The target was a YbaB/EbfC family DNA-binding protein from Actinomycetes: MSGPGTSLAASLLARVRKQRDLMQSLAEHTAAVSVRVTSRDQSVSAEVDAHGALSGLWLGSSAARLGADVLAKLIVDTAQEAARHAMERHAFLFKEFNARMAELEKTPLTCWDGSTFVPGEDPDAEKDAREVAGSPEDPAK

The starting binder was a nanobody, numbered sequentially rather than by an antibody scheme: QVQLVETGGGLVQPGGSLRLSCTASGFTISDPTVTWYRQAPGKQRELVAVIDTEYDLTNYTDSVRGRFTISRDNTKNMVYLQMNSLKPEDTAVYYCNVFLGDSWGQGTQVTVSS

Modelled complex:
Amino acid sequence: MSGPGTSLAASLLARVRKQRDLMQSLAEHTAAVSVRVTSRDQSVSAEVDAHGALSGLWLGSSAARLGADVLAKLIVDTAQEAARHAMERHAFLFKEFNARMAELEKTPLTCWDGSTFVPGEDPDAEKDAREVAGSPEDPAK
Amino acid sequence: QVQLVETGGGLVQPGGSLRLSCTASGFTISDPTVTWYRQAPGKQRELVAVIDTEYDLTNYTDSVRGRFTISRDNTKNMVYLQMNSLKPEDTAVYYCNVFLGDSWGQGTQVTVSS
């Protein structure tokens, strides 16, 4: 348990640090998204980033035998498959991030008098929590 | 939030190999994304490798690409970091965590020295 004189300030700082850590984690994992897909005939490999942008393209020796129209379609199909996977991964990361941010925003803060405060519920809720002595509760982590 | 336990560190010579292990004490790691980080003295913790089993994806920071391999064994509830061709700059405490996890374990020390 935090002491009364510093518990709200410590709780606020801890929340700000957790929010920053969540944002940094999302950024670094988004930057790490890289999906490479190779066509079934092994003639095309495409690599895309979290935004579906093509970051690499490799053609095997068998690609030369396909003709321009077949090769062009295979490149597009391969890149589109890679982009679908990359964007699904990115969407998953963002969904989990939003859920954790929402959970964090609902976590009560510990006030100096041992009471709890839930930010953003009511403009007067913080004042009421400090003025009305209730049973102390440990914040959920 | 699950706290993961890291093992497998040690002292090794340059060019050597180690395999680090990551597991949750008393639970199954159900999160699809597990990430290895490292922190050298006086430096910030940095991402080393990530595995996502739902999308069958792995990725690495550039300095370890080709030398380190992250893998997951669902039957043993383990995530591994195989570290080959170790260099002195790989010396750090290594940590694993789930995506957005806010509980860090003790880490496992890796020291690469002649």
């Amino acid at each position: 348990m935090s002491g009364p004189g510093t518990s709200l300030a410590a709780s606020l700082l801890a929340r700000v640090r957790k929010q920053r850590d969540l944002m940094q984690s999302l950024a670094e994992h988004t930057a790490a998204v890289s999906v490479r897909v190779t066509s079934r005939d092994q003639s095309v490999s495409a690599e895309v980033d979290a935004h579906g942008a093509l970051s690499g393209l490799w053609l095997g020796s068998s690609a030369a035998r396909l003709g321009a129209d077949v090769l062009a379609k295979l490149i597009v199909d391969t890149a589109q498959e890679a982009a679908r996977h990359a964007m699904e991964r990115h969407a998953f990361l963002f969904k989990e991030f939003n859920a954790r941010m929402a959970e964090l925003e609902k976590t009560p803060l510990t006030c100096w008098d041992g009471s709890t405060f839930v930010p953003g519920e009511d403009p007067d809720a913080e004042k009421d929590a400090r003025e009305v002595a209730g049973s102390p509760e440990d914040p959920a982590k | 939030q699950v706290q993961l336990v890291e093992t497998g560190g040690g002292l090794v010579q340059p060019g050597g190999s180690l395999r680090l292990s990551c597991t949750a004490s008393g639970f199954t790691i159900s999160d699809p994304t597990v990430t290895w980080y490292r922190q050298a003295p006086g430096k910030q913790r940095e991402l080393v490798a990530v595995i996502d089993t739902e999308y069958d994806l792995t990725n690495y920071t550039d300095s370890v690409r080709g030398r380190f391999t992250i893998s997951r064994d669902n039957t043993k509830n383990m995530v591994y970091l195989q570290m080959n061709s170790l260099k002195p700059e790989d010396t750090a405490v290594y940590y694993c965590n789930v995506f957005l996890g806010d509980s860090w374990g003790q880490g496992t020390q890796v020291t690469v020295s002649s």

All structures and binding outcomes described here came from computation, not from experiment.

## Variant 1: Positions 29, 53 and 54

After Ile29Ser in CDR1 and Thr53Ser and Glu54Tyr in CDR2, the binder was predicted to bind tighter. None of the original residues had made a stable contact, whereas Tyr54 lay against target Glu88. Binder Phe99 and Leu100 also gained contacts with target Ser25, while binder Thr35 stopped packing against target His29. Replacing an acid with a ring beside a glutamate may have helped, although no mutation was tested alone. This variant became the baseline.

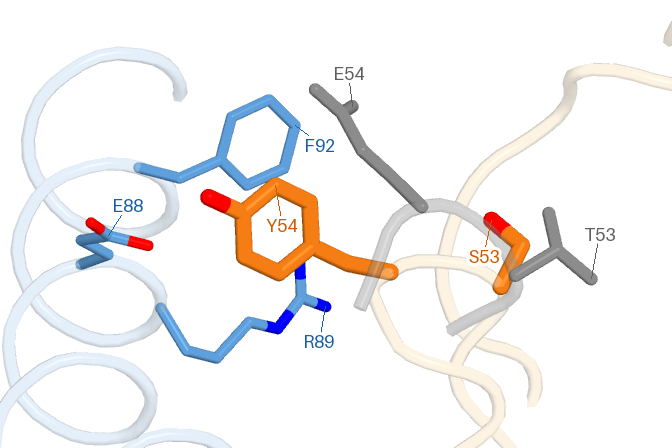
Glu54Tyr and Thr53Ser near target Glu88, Arg89 and Phe92, with old side chains in gray, new ones in orange and target residues in blue. Only one of the repeated predictions is pictured each time, with dashes for its possible hydrogen bonds; a bond that most other predictions lack is treated as absent in the text.

## Variant 2: Position 58

With Thr58Ala in CDR2, predicted binding weakened. Neither side chain engaged the target consistently, so the contacts did not explain the loss. Threonine was retained.

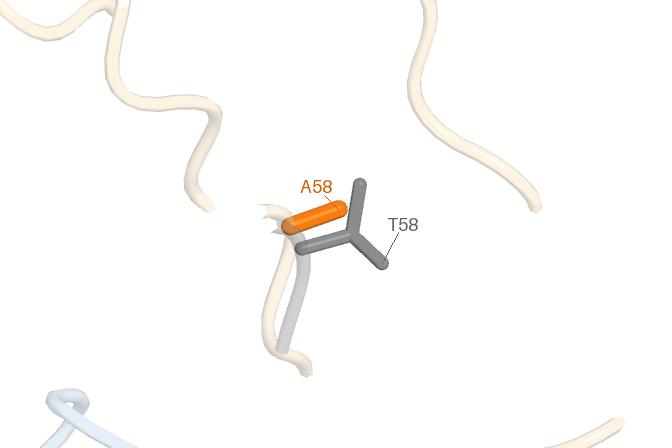
Thr58Ala, with no target residue near enough to be shown.

## Variant 3: Positions 59, 99 and 102

The variant combining Asn59Ile in CDR2 with Phe99Ile and Asp102Tyr in CDR3 was predicted to bind far worse, and could not be placed reliably on the target. In the baseline, Asn59 hydrogen-bonded to the backbone of target Ala32, Phe99 rested against target Ser25, Leu26, His29 and Leu93, and Asp102 formed a salt bridge with target Arg100. Losing the amide, the ring or the charge could each have mattered, and the variant was discarded.

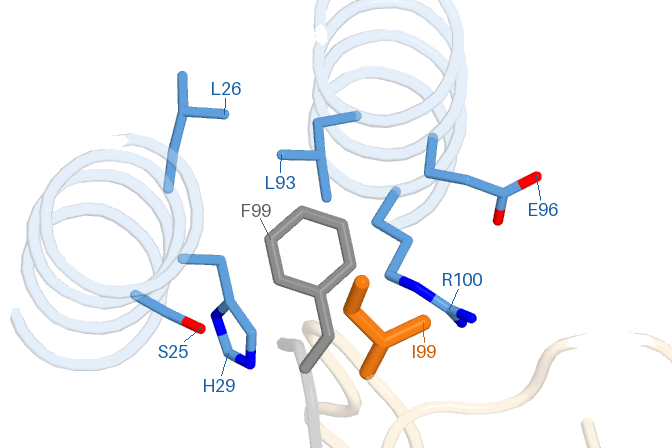
Phe99Ile with target Ser25, Leu26, His29 and Leu93.

## Variant 4: Positions 54, 55 and 99

Carrying Tyr54Gln, Tyr55Asn and Phe99Glu, the binder was expected to attach far less firmly. Baseline Tyr54 had leaned on target Glu88, and Tyr55 had hydrogen-bonded to target His85 and Glu88. With these rings and that of Phe99 exchanged for smaller polar groups, no dependable binding arrangement emerged. A charge at binder position 99 probably suited the neighbouring target leucines poorly. The baseline stood.

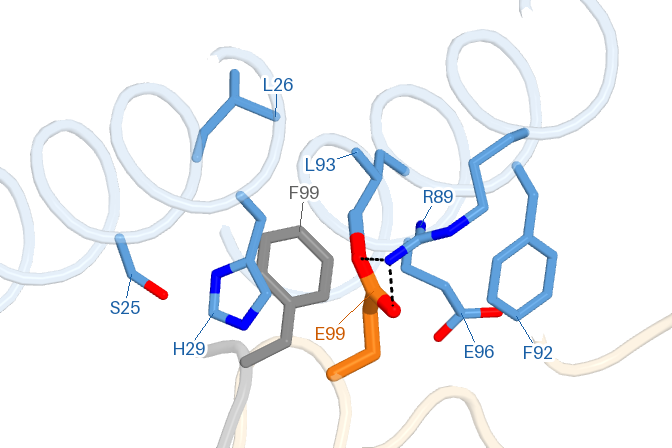
Phe99Glu with target Ser25, Leu26, His29, Leu93 and Glu96.

## Variant 5: Position 99

After Phe99Asn alone, the binder was predicted to bind much more loosely, and its position on the target became uncertain. This isolated the importance of Phe99, which was kept. A short, polar amide presumably could not replace a broad nonpolar ring against the helical surface around target Leu26 and Leu93.

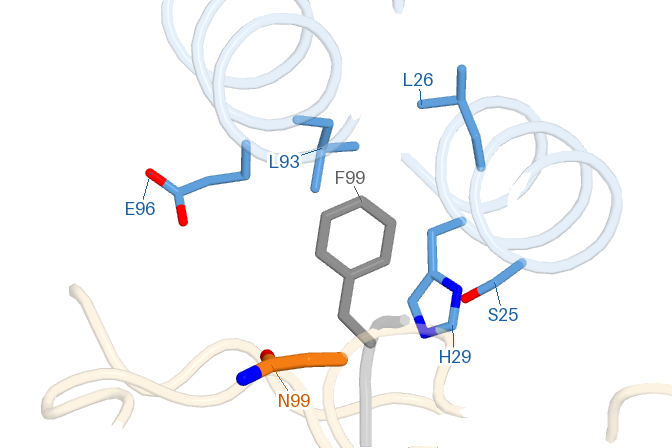
Phe99Asn superimposed on the earlier design's pose, beside target Leu26, His29 and Leu93.

## Variant 6: Positions 54, 57 and 99

With Tyr54Asp, Leu57Arg and Phe99Asn, predicted binding weakened greatly. The binder sat differently: Asp54 formed a salt bridge with target Lys95, while position 57 in CDR2 left target Val35 for Phe92, bringing its new positive charge near that same lysine. Asn99 made a backbone hydrogen bond to target Arg100 but none of the former ring contacts. Phe99Asn may have sufficed to cause the loss, and nothing was carried forward.

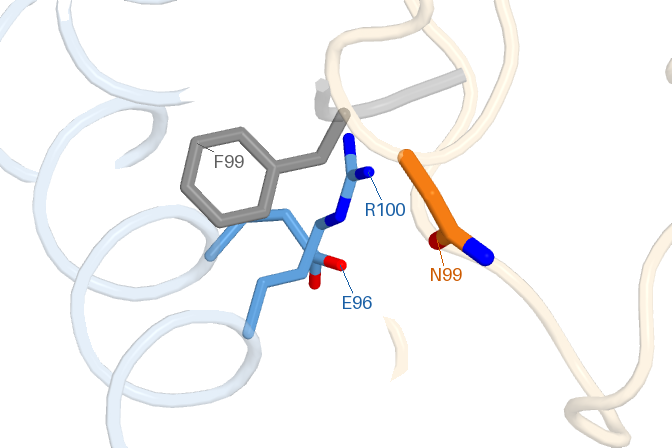
Phe99Asn near target Glu96 and Arg100, with the old binder superimposed on the new pose.

## Variant 7: Positions 33, 56 and 57

The Thr33Ala, Asp56Gly and Leu57Ser variant was predicted to bind the target better. Where Leu57 had rested on target Val35, Ser57 hydrogen-bonded to the backbone of target Ala32 and Ser34. A small hydroxyl plausibly suited this stretch, where a helix gives way to a loop and backbone groups can be free to pair. In CDR1, Ala33 gave up the threonine's hydrogen bond to target Arg89 and only grazed His29, while binder position 56 made no lasting contact in either form.

The binder also shifted, bringing its Val50 against target Glu28, His29 and Ala32 and costing its Asn59 a hydrogen bond. The three mutations, whose effects could not be separated, entered the baseline together.

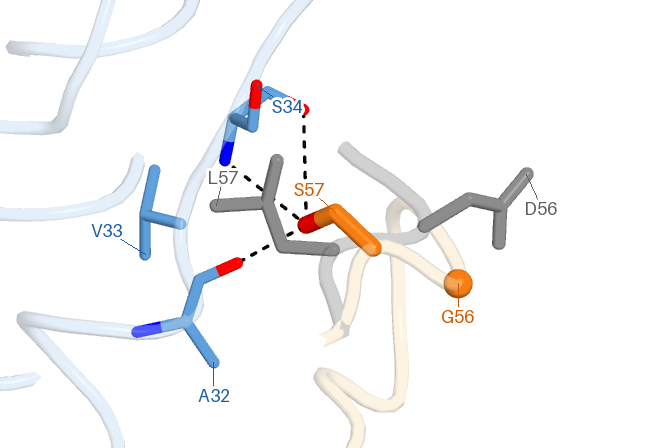
Leu57Ser and Asp56Gly near target Ala32, Val33 and Ser34, with the old binder superimposed on the new pose.

## Variant 8: Position 31

Carrying Asp31Gly in CDR1, the binder was expected to attach about as firmly as before. Consistent with this, neither residue maintained contact with the target. The mutation was not adopted.

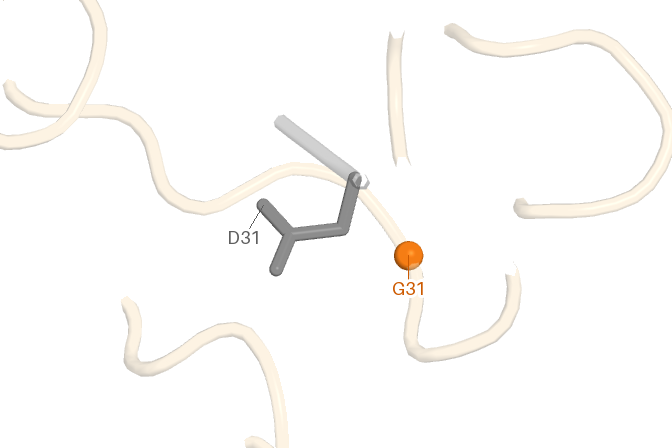
Asp31Gly, with no target residue close enough to appear.

## Variant 9: Position 34

After Val34Thr in CDR1, the binder was predicted to bind tighter. Valine had only brushed target His29, whereas threonine hydrogen-bonded to it, and binder Thr35 lost its own bond to that histidine. Threonine adds a hydroxyl while keeping valine's branched shape, and position 34 may have offered the better approach to the imidazole ring. The mutation joined the baseline.

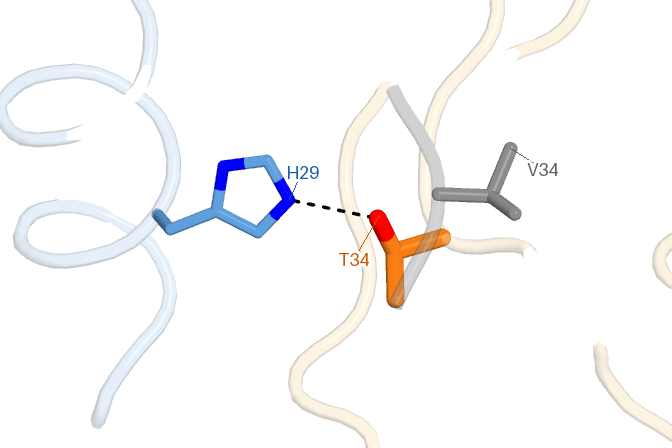
Val34Thr beside target His29.

## Variant 10: Positions 29, 57 and 100

With Ser29Gly, Ser57Tyr and Leu100Pro, modelled binding weakened sharply. In CDR3, Leu100 had contacted target Leu22, Glu96, Phe97 and Arg100, with backbone hydrogen bonds to Ser25 and Arg100. Proline, which constrains the backbone and lacks an amide hydrogen, kept only the packing against target Leu22 and Arg100. Tyr57 traded the serine's hydrogen bonds for packing against target Val33, Ser34 and Arg89, and the binder shifted. Either change could have contributed, while binder position 29 remained out of contact. The variant was set aside.

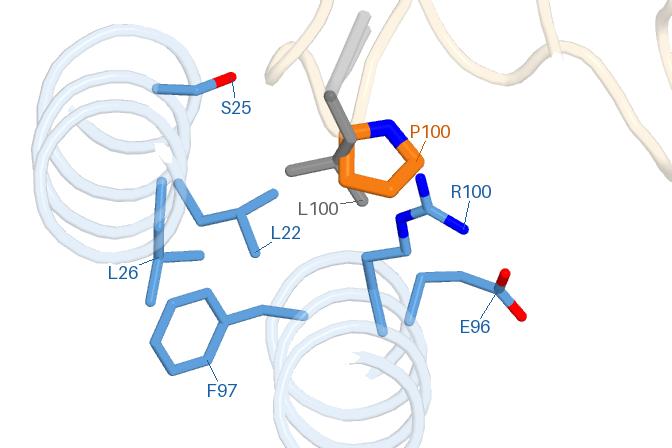
Leu100Pro with target Leu22, Ser25, Glu96, Phe97 and Arg100.

## Variant 11: Positions 53, 54 and 58

The Ser53Thr, Tyr54Asp and Thr58Ile variant was predicted to bind far worse. Thr53 lost the serine's hydrogen bond to target Arg89, and position 58 still only skimmed target Ala32. Asp54 lay against target Arg89, as Tyr54 did in this baseline, and added a salt bridge. The new charge pair apparently could not offset the other changes, which included lost packing at binder Val50 and Asn59. The baseline was unchanged.

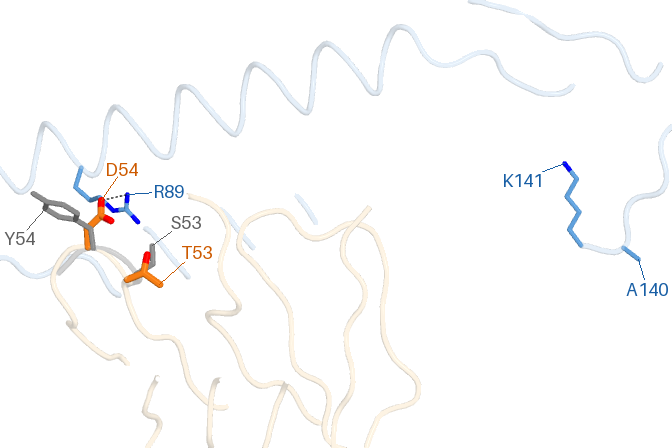
Tyr54Asp and Ser53Thr with target Arg89, Ala140 and Lys141.

## Variant 12: Positions 52, 55 and 57

Carrying Asp52Ser, Tyr55Trp and Ser57Thr in CDR2, the binder was expected to attach much less firmly. Ser52 lost the salt bridge to target Arg89, Trp55 lost the tyrosine's packing against target Val35 and Arg89, and Thr57 lost the hydrogen bonds to the target backbone. The binder shifted, perhaps because the added bulk fitted poorly or the charge anchor was gone. None of the mutations was kept.

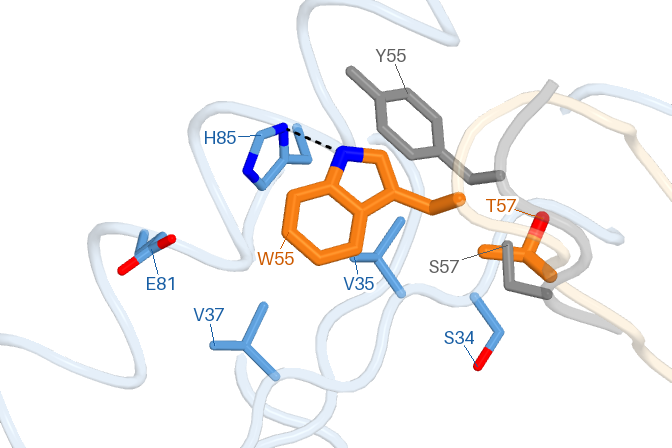
Tyr55Trp and Ser57Thr near target Ser34, Val35 and His85, with the old binder superimposed on the new pose.

## Variant 13: Positions 34, 55 and 99

After Thr34Met, Tyr55Arg and Phe99Tyr, the binder was predicted to bind more loosely. Met34 lacked a hydroxyl, and the hydrogen bond to target His29 reverted to binder Thr35. Arg55 contacted target His85 instead of Val35 and Arg89. Tyr99 preserved the ring contacts and added a hydrogen bond to the backbone of target Leu93, so the visible losses lay at the other two positions, though a cost from tyrosine could not be excluded. The baseline was retained.

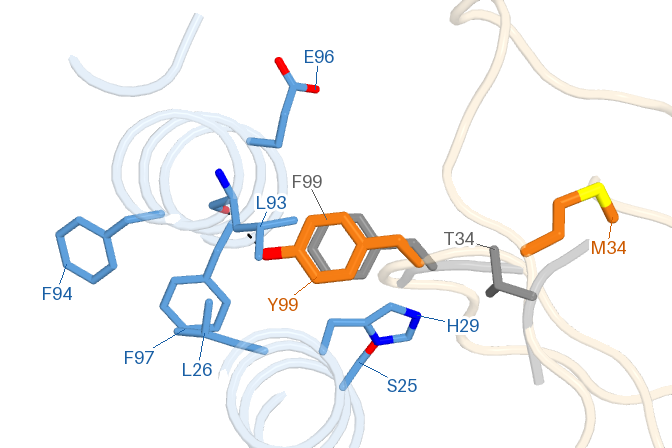
Phe99Tyr and Thr34Met with target Ser25, Leu26, His29 and Leu93.

## Variant 14: Positions 54, 57 and 99

With Tyr54Glu, Ser57Asn and Phe99Thr, computed binding fell steeply. Glu54 lost contact with target Arg89, Asn57 touched target Ser34 without the serine's hydrogen bonds, and Thr99 made only a backbone hydrogen bond to target Arg100. As the binder shifted, its framework Tyr37 also parted from target Glu28. The result was consistent with a need for a ring at position 99, without isolating it, and the variant was dropped.

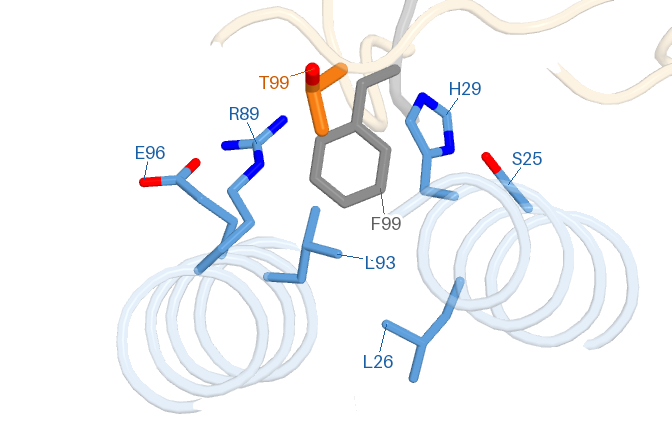
Phe99Thr with target Ser25, Leu26, His29 and Leu93.

## Variant 15: Positions 50, 53 and 54

The Val50Thr, Ser53Ala and Tyr54Phe variant was predicted to bind about as well as the baseline, which it did not replace. Thr50 kept valine's contacts with target Glu28, His29 and Ala32, and Phe54 stayed against target Arg89, although Ala53 could no longer hydrogen-bond to that arginine. Shape seemed to matter more than hydroxyl groups at these CDR2 positions, unless opposing effects had cancelled.

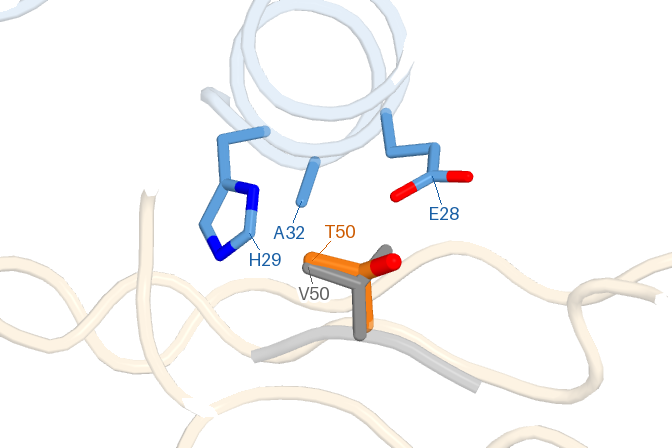
Val50Thr with target Glu28, His29 and Ala32.

## Variant 16: Positions 51, 52 and 54

Carrying Ile51Leu, Asp52Gly and Tyr54Gly, the binder was expected to attach far less firmly. Position 51 was marginal to the interface before and after, but target Arg89 lost its salt bridge, ring contact and hydrogen bond with binder positions 52, 54 and 53, respectively. Dismantling this cluster was a likely cause, and two glycines may also have loosened CDR2. The mutations were discarded.

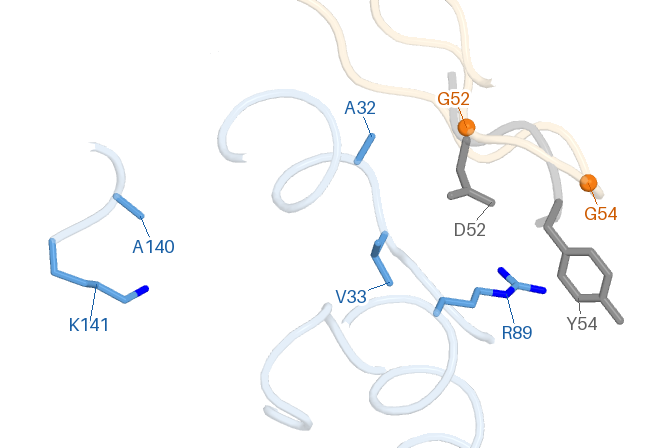
Asp52Gly and Tyr54Gly with target Ala32, Val33 and Arg89.

## Variant 17: Positions 34, 55 and 99

After Thr34Met, Tyr55Gly and Phe99Tyr, the binder was predicted to bind much more loosely. Met34 again lost the hydrogen bond to target His29, and Tyr99 again kept the ring contacts. Gly55 no longer reached the target, and binder Ser53 and Ser57 lost hydrogen bonds to target Arg89 and Ala32, respectively. Variant 13 differed only by having arginine at position 55 and suffered less, suggesting that a side chain there helped support CDR2. The baseline stood.

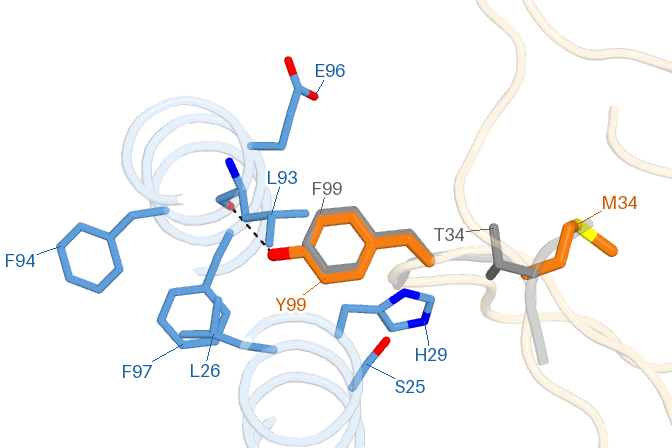
Phe99Tyr and Thr34Met beside target Leu26, His29, Leu93 and Phe97.

## The resulting design

The best design was variant 9, which carried Ile29Ser, Thr33Ala, Val34Thr, Thr53Ser, Glu54Tyr, Asp56Gly and Leu57Ser. Its interface was modelled with confidence, and it was predicted to bind far better than the starting nanobody.

Its sequence was: QVQLVETGGGLVQPGGSLRLSCTASGFTSSDPATTWYRQAPGKQRELVAVIDSYYGSTNYTDSVRGRFTISRDNTKNMVYLQMNSLKPEDTAVYYCNVFLGDSWGQGTQVTVSS

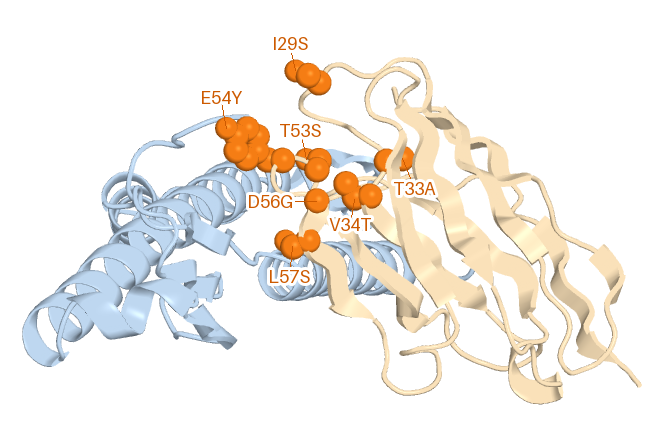
The final complex, with the target in pale blue, the binder in pale orange and side chains that differ from the start as orange spheres.

The predictions favored a binder with nonpolar CDR3 anchors on the target's helices: Phe99 against target Leu26, His29 and Leu93, and Leu100 against target Leu22 and Phe97. Around target Arg89, they favored an acid at binder position 52, an aromatic ring at 54 and tyrosine at 55. Small hydroxyl side chains were preferred at binder Thr34, facing target His29, and binder Ser57, facing the backbone of target Ala32 and Ser34. Binder Tyr37, Leu47, Asn59 and a valine-sized residue at 50 completed the interface along target Glu28 to Ala32.

Single mutations argued directly against asparagine at binder position 99 and alanine at 58. On the less direct evidence of combined mutations, the predictions also disfavored other nonaromatic residues at 99, proline at 100, side chains larger than serine at 57, and removal of the acid or rings surrounding target Arg89.